Substitutions in an antibody Fv against a bacterial ArsR family transcriptional regulator

Target sequence: MIEKVIQALSEPKRREILQLVYEKELTSSSIASNFEISAPAISQHLKVLEGAGLVIVRKEGTKRYYGFKKEGFAELKQFIDHF

Starting Fv, numbered sequentially along each chain: VH: QVQLQQSGADLVRPGASVKLSCTASGFTITRSFIHWVKQRPEQGLEWIGRIKPRDGDTKYAPKFQDKATLTADTSSNTAYLQLSSLTSEDTAVYYCGRLSKYPSWGQGTTLTVSS VL: DIVMTQSQKLMSTSVGDRVSITCKASQIEDDVIAWYQQKPGQSPKPLIYLASLRTTGVPDRFTGSGSGTDFTLTINNVQSDDLADYFCLQRSQLPYTFGAGTKLELK

Folding the sequences together gives this model.
């Protein structure tokens, strides 16, 4: 779990996505438009973030909303706090 | 400091072409899309198009498809708007800018098309 | 094309008032709406992005709200420095389109 978290955070764009969805729950299309990158590229980033447990996904009708998942950082926080 | 510096005011005759420049400092244009916007007092703001300088990919609003050409020179960190077959309808202020999460706009270039 | 309608072209106000400027999209699938402030002779200044998030450095008396097709820029405690034109912009679909603007002036 912590290895997936570290790998997900290694990419600057995924860190920017996390900062954005911390502020507001957003669809992948809104995220893609905000960063002016392709929908497939955003979908790939979100898949990695979801697989690492760093985003929460809420379905509403046909739309998927992505939000920040604080619980996904627990292991990393414990690791840092140990030092 | 992030800045987009646009070329100075220009006066041109109908039928000519003009190339307006937009030079970035404080960031590298290959990391952004550069947008161009036309402003006239009675018609407001109109999005012309944008370029992705990293690979030269462009998108245009349909009304500007045959009027505008967007290019970029990554070595000089500069984006360009070329306007062809100028008419009085092309008299406007033209802005370059970033429209994403770190928006920034140039100061604008006034273009006057007059006989 | 998405038409952005700002039904109020001119609004008169006083210092200290609360004003709301509206923008209606003819159609829109998401909240990729921005608000800009423009003073004479100046380039547009970003205020709000994604309908409700303030751009860095923008005072918190500026708030954006709305979803679906109806969006609002609210200015609390209007100051003389806030007298300007205000434009909405949609970046949900190409081509990107602006509202015609709302001019805010003193009574």

All structures and binding effects here are computed, not measured.

What follows from light-chain p.Asp30Ser, p.Tyr49Ser, p.Leu50Phe and p.Arg91Lys? Asp30 and Arg91 hydrogen-bond to target Ser29 and Ser33 respectively, Tyr49 grazes target Leu20 and Asn34, and Leu50 rests against both and target Leu26. The predicted loss is large, so the starting design remains the reference. No reliable complex emerges, and no single substitution can be blamed.

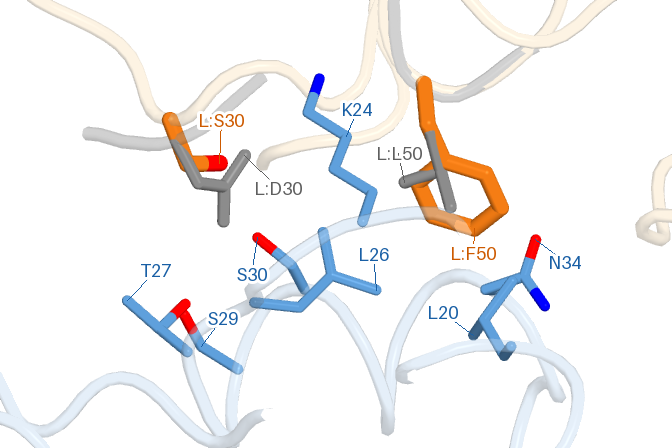
Light-chain p.Leu50Phe and p.Asp30Ser (old side chains gray, new orange) are laid onto the reference pose near target Leu20, Leu26, Ser29 and Asn34 (blue). Only one of the repeated predictions is pictured each time, with dashes for its possible hydrogen bonds; a bond that most other predictions lack is treated as absent in the text.

How do heavy-chain p.Phe33Pro and p.Lys101Arg fare with light-chain p.Glu29Val and p.Asp31Gln? Phe33 lies against target Glu36, Lys101 brushes target Asn34, Glu29 makes a backbone hydrogen bond with target Lys63, and Asp31 skims target Lys24 and Ser30.

The variant outperforms in silico and becomes the reference. Gln31 hydrogen-bonds to target Ser30 and the backbone of Glu25 and Thr27, and packs against target Leu26. Pro33 keeps its predecessor's contact, Arg101 edges toward target Glu16, and Val29 loses contact. Glutamine's longer, neutral side chain plausibly suits the target loop, though this step cannot isolate it.

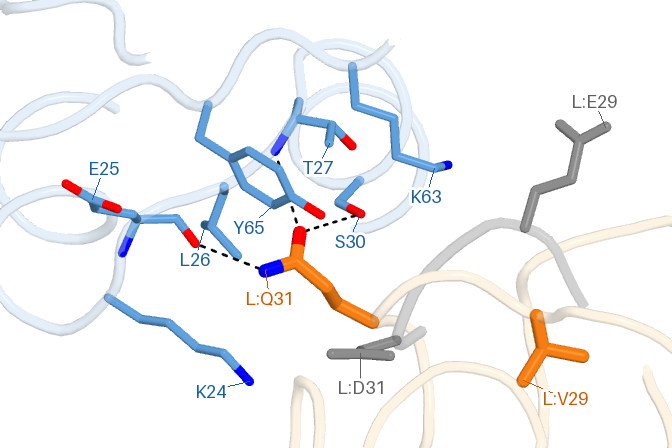
Light-chain p.Asp31Gln and p.Glu29Val appear with target Glu25, Leu26, Thr27, Ser30 and Lys63.

What about light-chain p.Asp30Gly, p.Val32Thr, p.Leu53Pro and p.Arg91Asn? Asp30 and Arg91 now form salt bridges with target Lys63 and Glu36 respectively, besides their hydrogen bonds. Val32 sits against target Ser30 and Ser33, and Leu53 against target Glu23 and Lys24. This set is predicted to be very damaging and is dropped. Its binding mode is uncertain, but removing both charge pairs may contribute.

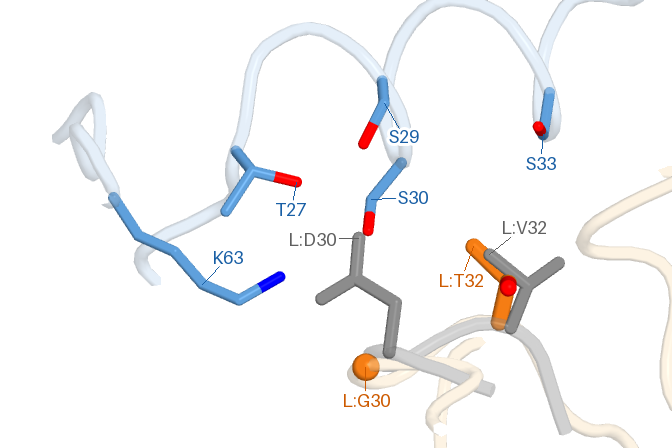
Light-chain p.Asp30Gly and p.Val32Thr are laid onto the reference pose beside target Ser30, Ser33 and Lys63.

What happens with light-chain p.Gln31Met and p.Arg91Asn? Gln31 bonds to target Glu25, Thr27 and Ser30, and Arg91 to target Ser33 and Glu36. A much weaker binder is expected, so the reference stays. The complex cannot be placed reliably. Methionine lacks glutamine's amide and asparagine lacks arginine's reach and charge, so either could be responsible.

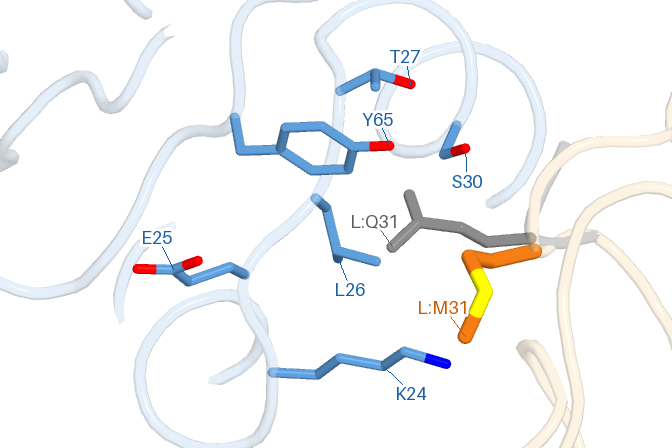
Light-chain p.Gln31Met is laid onto the reference pose near target Glu25, Leu26, Thr27 and Ser30.

What does light-chain p.Ser92Leu do alone, where serine only grazes target Ser33? It brings a predicted gain and is carried forward. Leu92 settles against target Ser29, and light-chain Arg91 adds a backbone hydrogen bond to target Ser33, while light-chain Asp30 loses its bonds to target Ser29 and Ser30. The larger nonpolar side chain probably covers helix surface that serine left open.

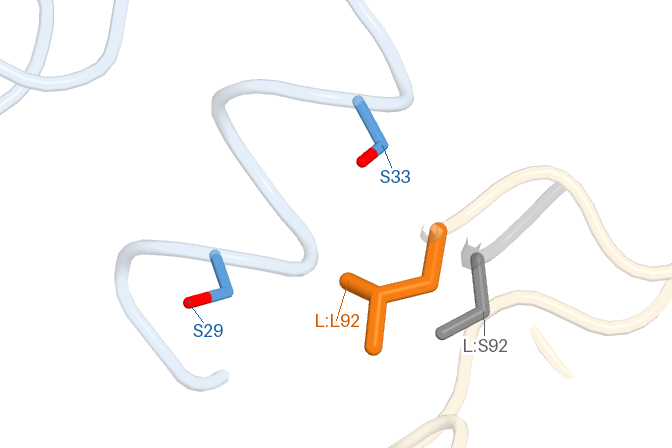
Light-chain p.Ser92Leu is shown with target Ser29 and Ser33.

How does light-chain p.Arg91Lys fare alone, when arginine hydrogen-bonds to target Ser33 through both backbone and side chain? It underperforms in silico and is set aside. Lys91 keeps only the backbone bond, and light-chain Asp30 trades a bond to target Thr27 for one to Ser29. Positive charge alone seems insufficient, perhaps because arginine's guanidinium group reaches the target backbone more readily.

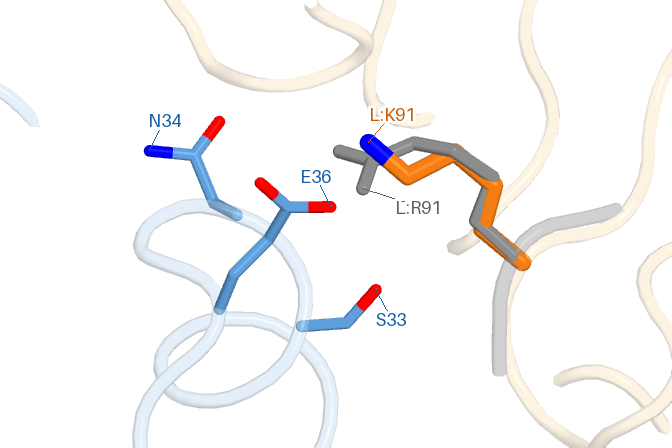
Light-chain p.Arg91Lys is shown with target Ser33, Asn34 and Glu36.

What comes of heavy-chain p.Lys52Tyr with light-chain p.Gln31Thr, p.Val32Leu and p.Ser52Asp? Lys52 brushes target Glu36, Gln31 bonds to target Glu25, Thr27 and Ser30, Val32 meets target Ser30 and Ser33, and Ser52 hydrogen-bonds to target Lys24. A large predicted loss leaves the reference unchanged. With no trustworthy structure, one can only suspect that threonine is too short or leucine too bulky.

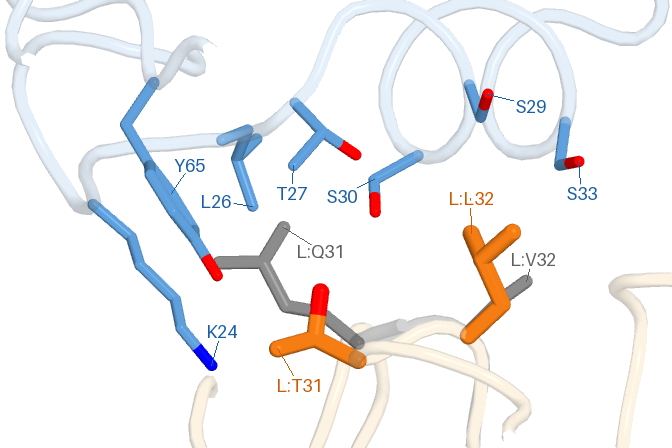
Light-chain p.Gln31Thr and p.Val32Leu are laid onto the reference pose by target Leu26, Thr27, Ser30 and Ser33.

What is the effect of light-chain p.Asp30Thr, p.Val32Ala, p.Ser52Phe and p.Tyr96Leu? Asp30 bonds to target Thr27 and Lys63, Val32 contacts target Ser30 and Ser33, Ser52 bonds to target Lys24, and Tyr96 skims target Glu36. The variant underperforms badly in silico and is discarded. Its placement is unresolved, though losing the polar partners of both target lysines could matter.

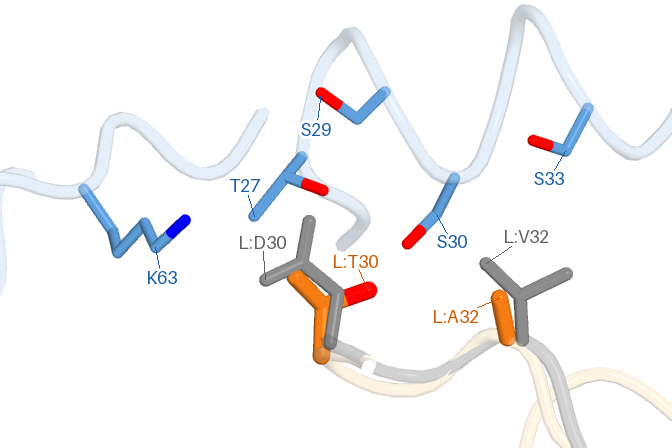
Light-chain p.Asp30Thr and p.Val32Ala are laid onto the reference pose near target Thr27, Ser30, Ser33 and Lys63.

And light-chain p.Asp30Leu with p.Leu92Pro, where Asp30 pairs with target Thr27 and Lys63 and Leu92 covers target Ser29? These are predicted to be highly damaging, and neither is kept. No dependable complex results. Leucine cannot form a salt bridge, and proline may distort CDR-L3 beside light-chain Arg91.

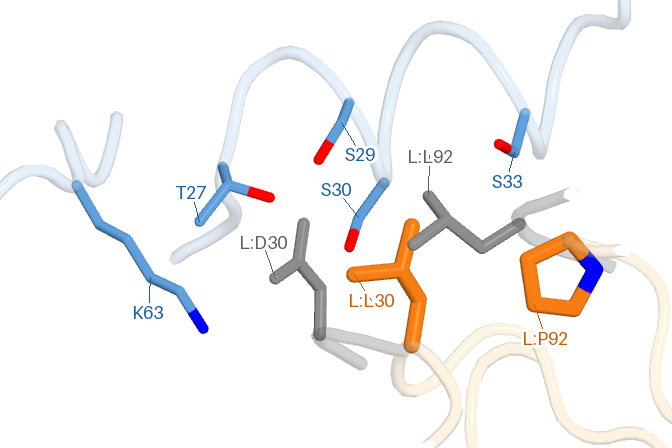
Light-chain p.Asp30Leu and p.Leu92Pro are laid onto the reference pose beside target Thr27, Ser29 and Lys63.

Where do heavy-chain p.Thr28Ser and p.Lys52Glu lead alongside light-chain p.Val32Ala and p.Arg91Lys? Thr28 has no lasting contact, Lys52 grazes target Glu36, Val32 lies against target Ser30 and Ser33, and Arg91 bonds to target Ser33.

The combination is predicted to be tolerated, with little change, and the reference stands. Ser28 stays clear of the target, Glu52, Ala32 and Lys91 touch it only lightly, and light-chain Asp30 gains packing against target Thr27. Since p.Arg91Lys alone is a predicted loss, something here apparently compensates.

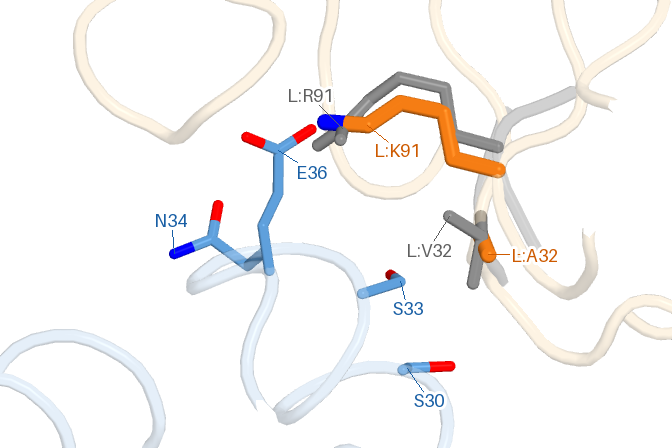
Light-chain p.Arg91Lys and p.Val32Ala appear with target Ser30, Ser33 and Glu36.

What do heavy-chain p.Ser100Tyr and light-chain p.Leu50Met bring? Ser100 brushes target Asn34 and Glu36, while Leu50 nestles against target Leu20, Leu26 and Asn34. The result is expected to be a far weaker binder and is not retained. The geometry is uncertain: tyrosine may crowd the interface, or flexible methionine may fit the leucine patch less well.

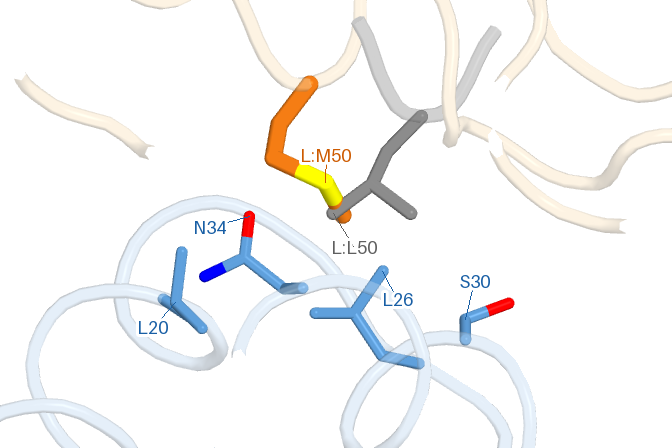
Light-chain p.Leu50Met is laid onto the reference pose among target Leu20, Leu26, Ser30 and Asn34.

How do heavy-chain p.Lys52Glu and light-chain p.Arg91Lys behave as a pair, replacing a light touch on target Glu36 and hydrogen bonds to target Ser33? The predicted loss is large, and the reference holds. Glu52 stays near target Glu36, Lys91 keeps only the backbone bond, and light-chain Gln31 loses packing against target Ser30.

The drop exceeds that of p.Arg91Lys alone, suggesting repulsion between the glutamates. Yet the same pair is tolerated with heavy-chain p.Thr28Ser and light-chain p.Val32Ala, so the cost depends on context.

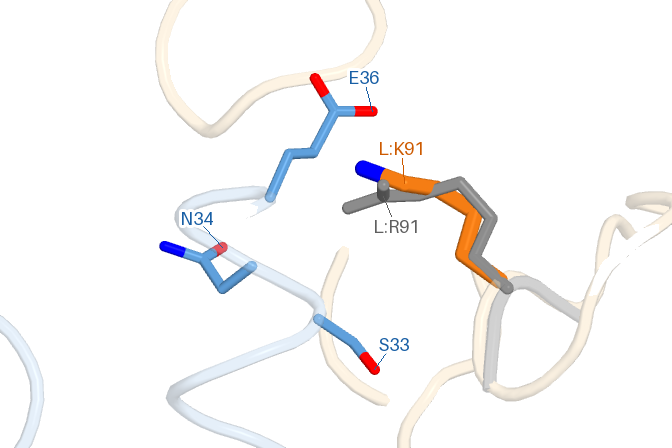
Light-chain p.Arg91Lys is drawn beside target Ser33, Asn34 and Glu36.

What of light-chain p.Arg91Ile and p.Tyr96Gln, where Arg91 bonds to target Ser33 and Tyr96 skims target Glu36? The pair falls far behind in silico and is left out. Ile91 merely grazes target Ser33, and Gln96 loses contact. Heavy-chain Ser100 gains contacts with target Asn34 and Glu36, and light-chain Asp30 with target Ser29, but these apparently cannot make up for the lost interactions.

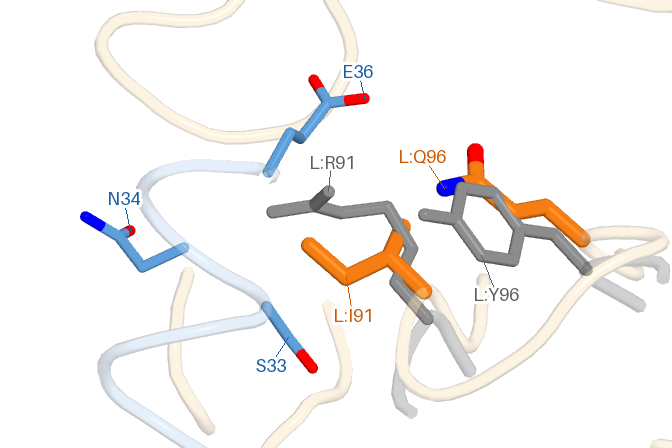
Light-chain p.Arg91Ile and p.Tyr96Gln appear with target Ser33, Asn34 and Glu36.

What results from heavy-chain p.Arg54Lys with light-chain p.Val32Ala? Arg54 has no persistent contact, and Val32 rests on target Ser30 and Ser33. This step is predicted to be advantageous and gives a new reference. Lys54 also stays clear, Ala32 touches the serines only lightly, and light-chain Asp30 again packs against target Thr27. A smaller side chain may let CDR-L1 settle better, which fits the earlier compensation, although alanine is never tested alone.

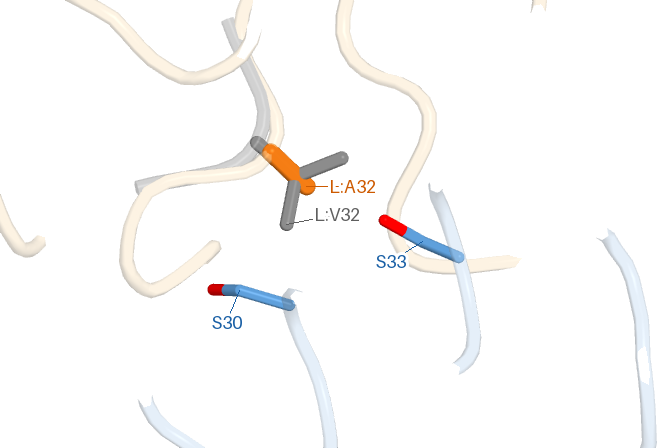
Light-chain p.Val32Ala is shown with target Ser30 and Ser33.

Do heavy-chain p.Tyr102Pro and light-chain p.Ile33Val matter, when neither original residue steadily touches the target? The variant is expected to be a stronger binder, and both substitutions are kept. Neither new residue makes lasting contact, but heavy-chain Arg101 now packs against target Asn34. Proline might stiffen CDR-H3 and position its neighbor, though the contacts do not establish this.

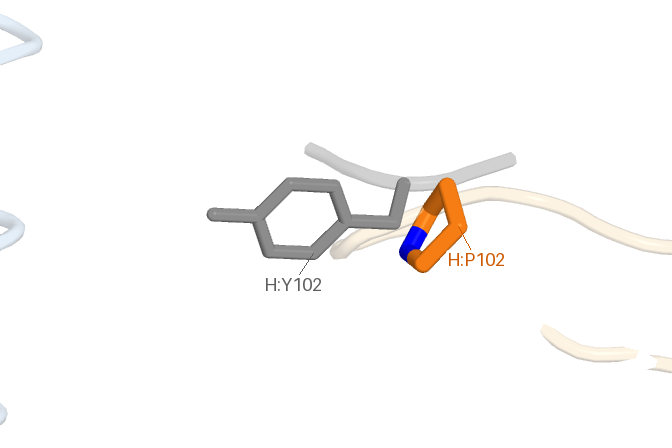
Heavy-chain p.Tyr102Pro is shown, with no target residue close enough to draw.

The best design overall, predicted to bind far better than the start and with a confidently modelled interface, is: VH: QVQLQQSGADLVRPGASVKLSCTASGFTITRSPIHWVKQRPEQGLEWIGRIKPKDGDTKYAPKFQDKATLTADTSSNTAYLQLSSLTSEDTAVYYCGRLSRPPSWGQGTTLTVSS VL: DIVMTQSQKLMSTSVGDRVSITCKASQIVDQAVAWYQQKPGQSPKPLIYLASLRTTGVPDRFTGSGSGTDFTLTINNVQSDDLADYFCLQRLQLPYTFGAGTKLELK

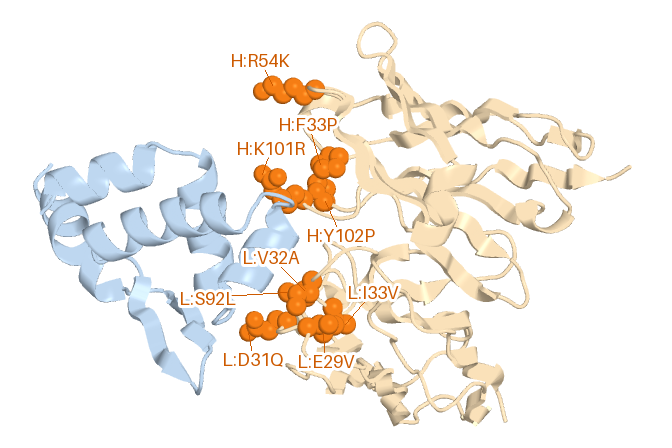
The final complex shows the target in pale blue, the binder in pale orange and side chains that differ from the start as orange spheres.

What does this target want from a binder? The predictions favor polar light-chain side chains with the right reach: Asp30 for target Thr27 and Lys63, Gln31 for target Ser30 and the Glu25 to Thr27 backbone, Ser52 for target Lys24, and Arg91 for target Ser33 and Glu36. Light-chain leucines supply packing, with Leu50 on target Leu20 and Leu26, Leu53 on target Glu23 and Lys24, and Leu92 on target Ser29. Heavy-chain His35, Lys52 and Ser100 hydrogen-bond to target Glu36, while heavy-chain Arg101 pairs with target Glu16.

The predictions also lean toward a small residue at light-chain position 32. They discourage replacing light-chain Arg91, even with lysine. Less certainly, since these substitutions only came in groups, they argue against disturbing light-chain Asp30, Gln31 or Leu50, or putting negative charge or bulky rings at heavy-chain positions 52 and 100 respectively.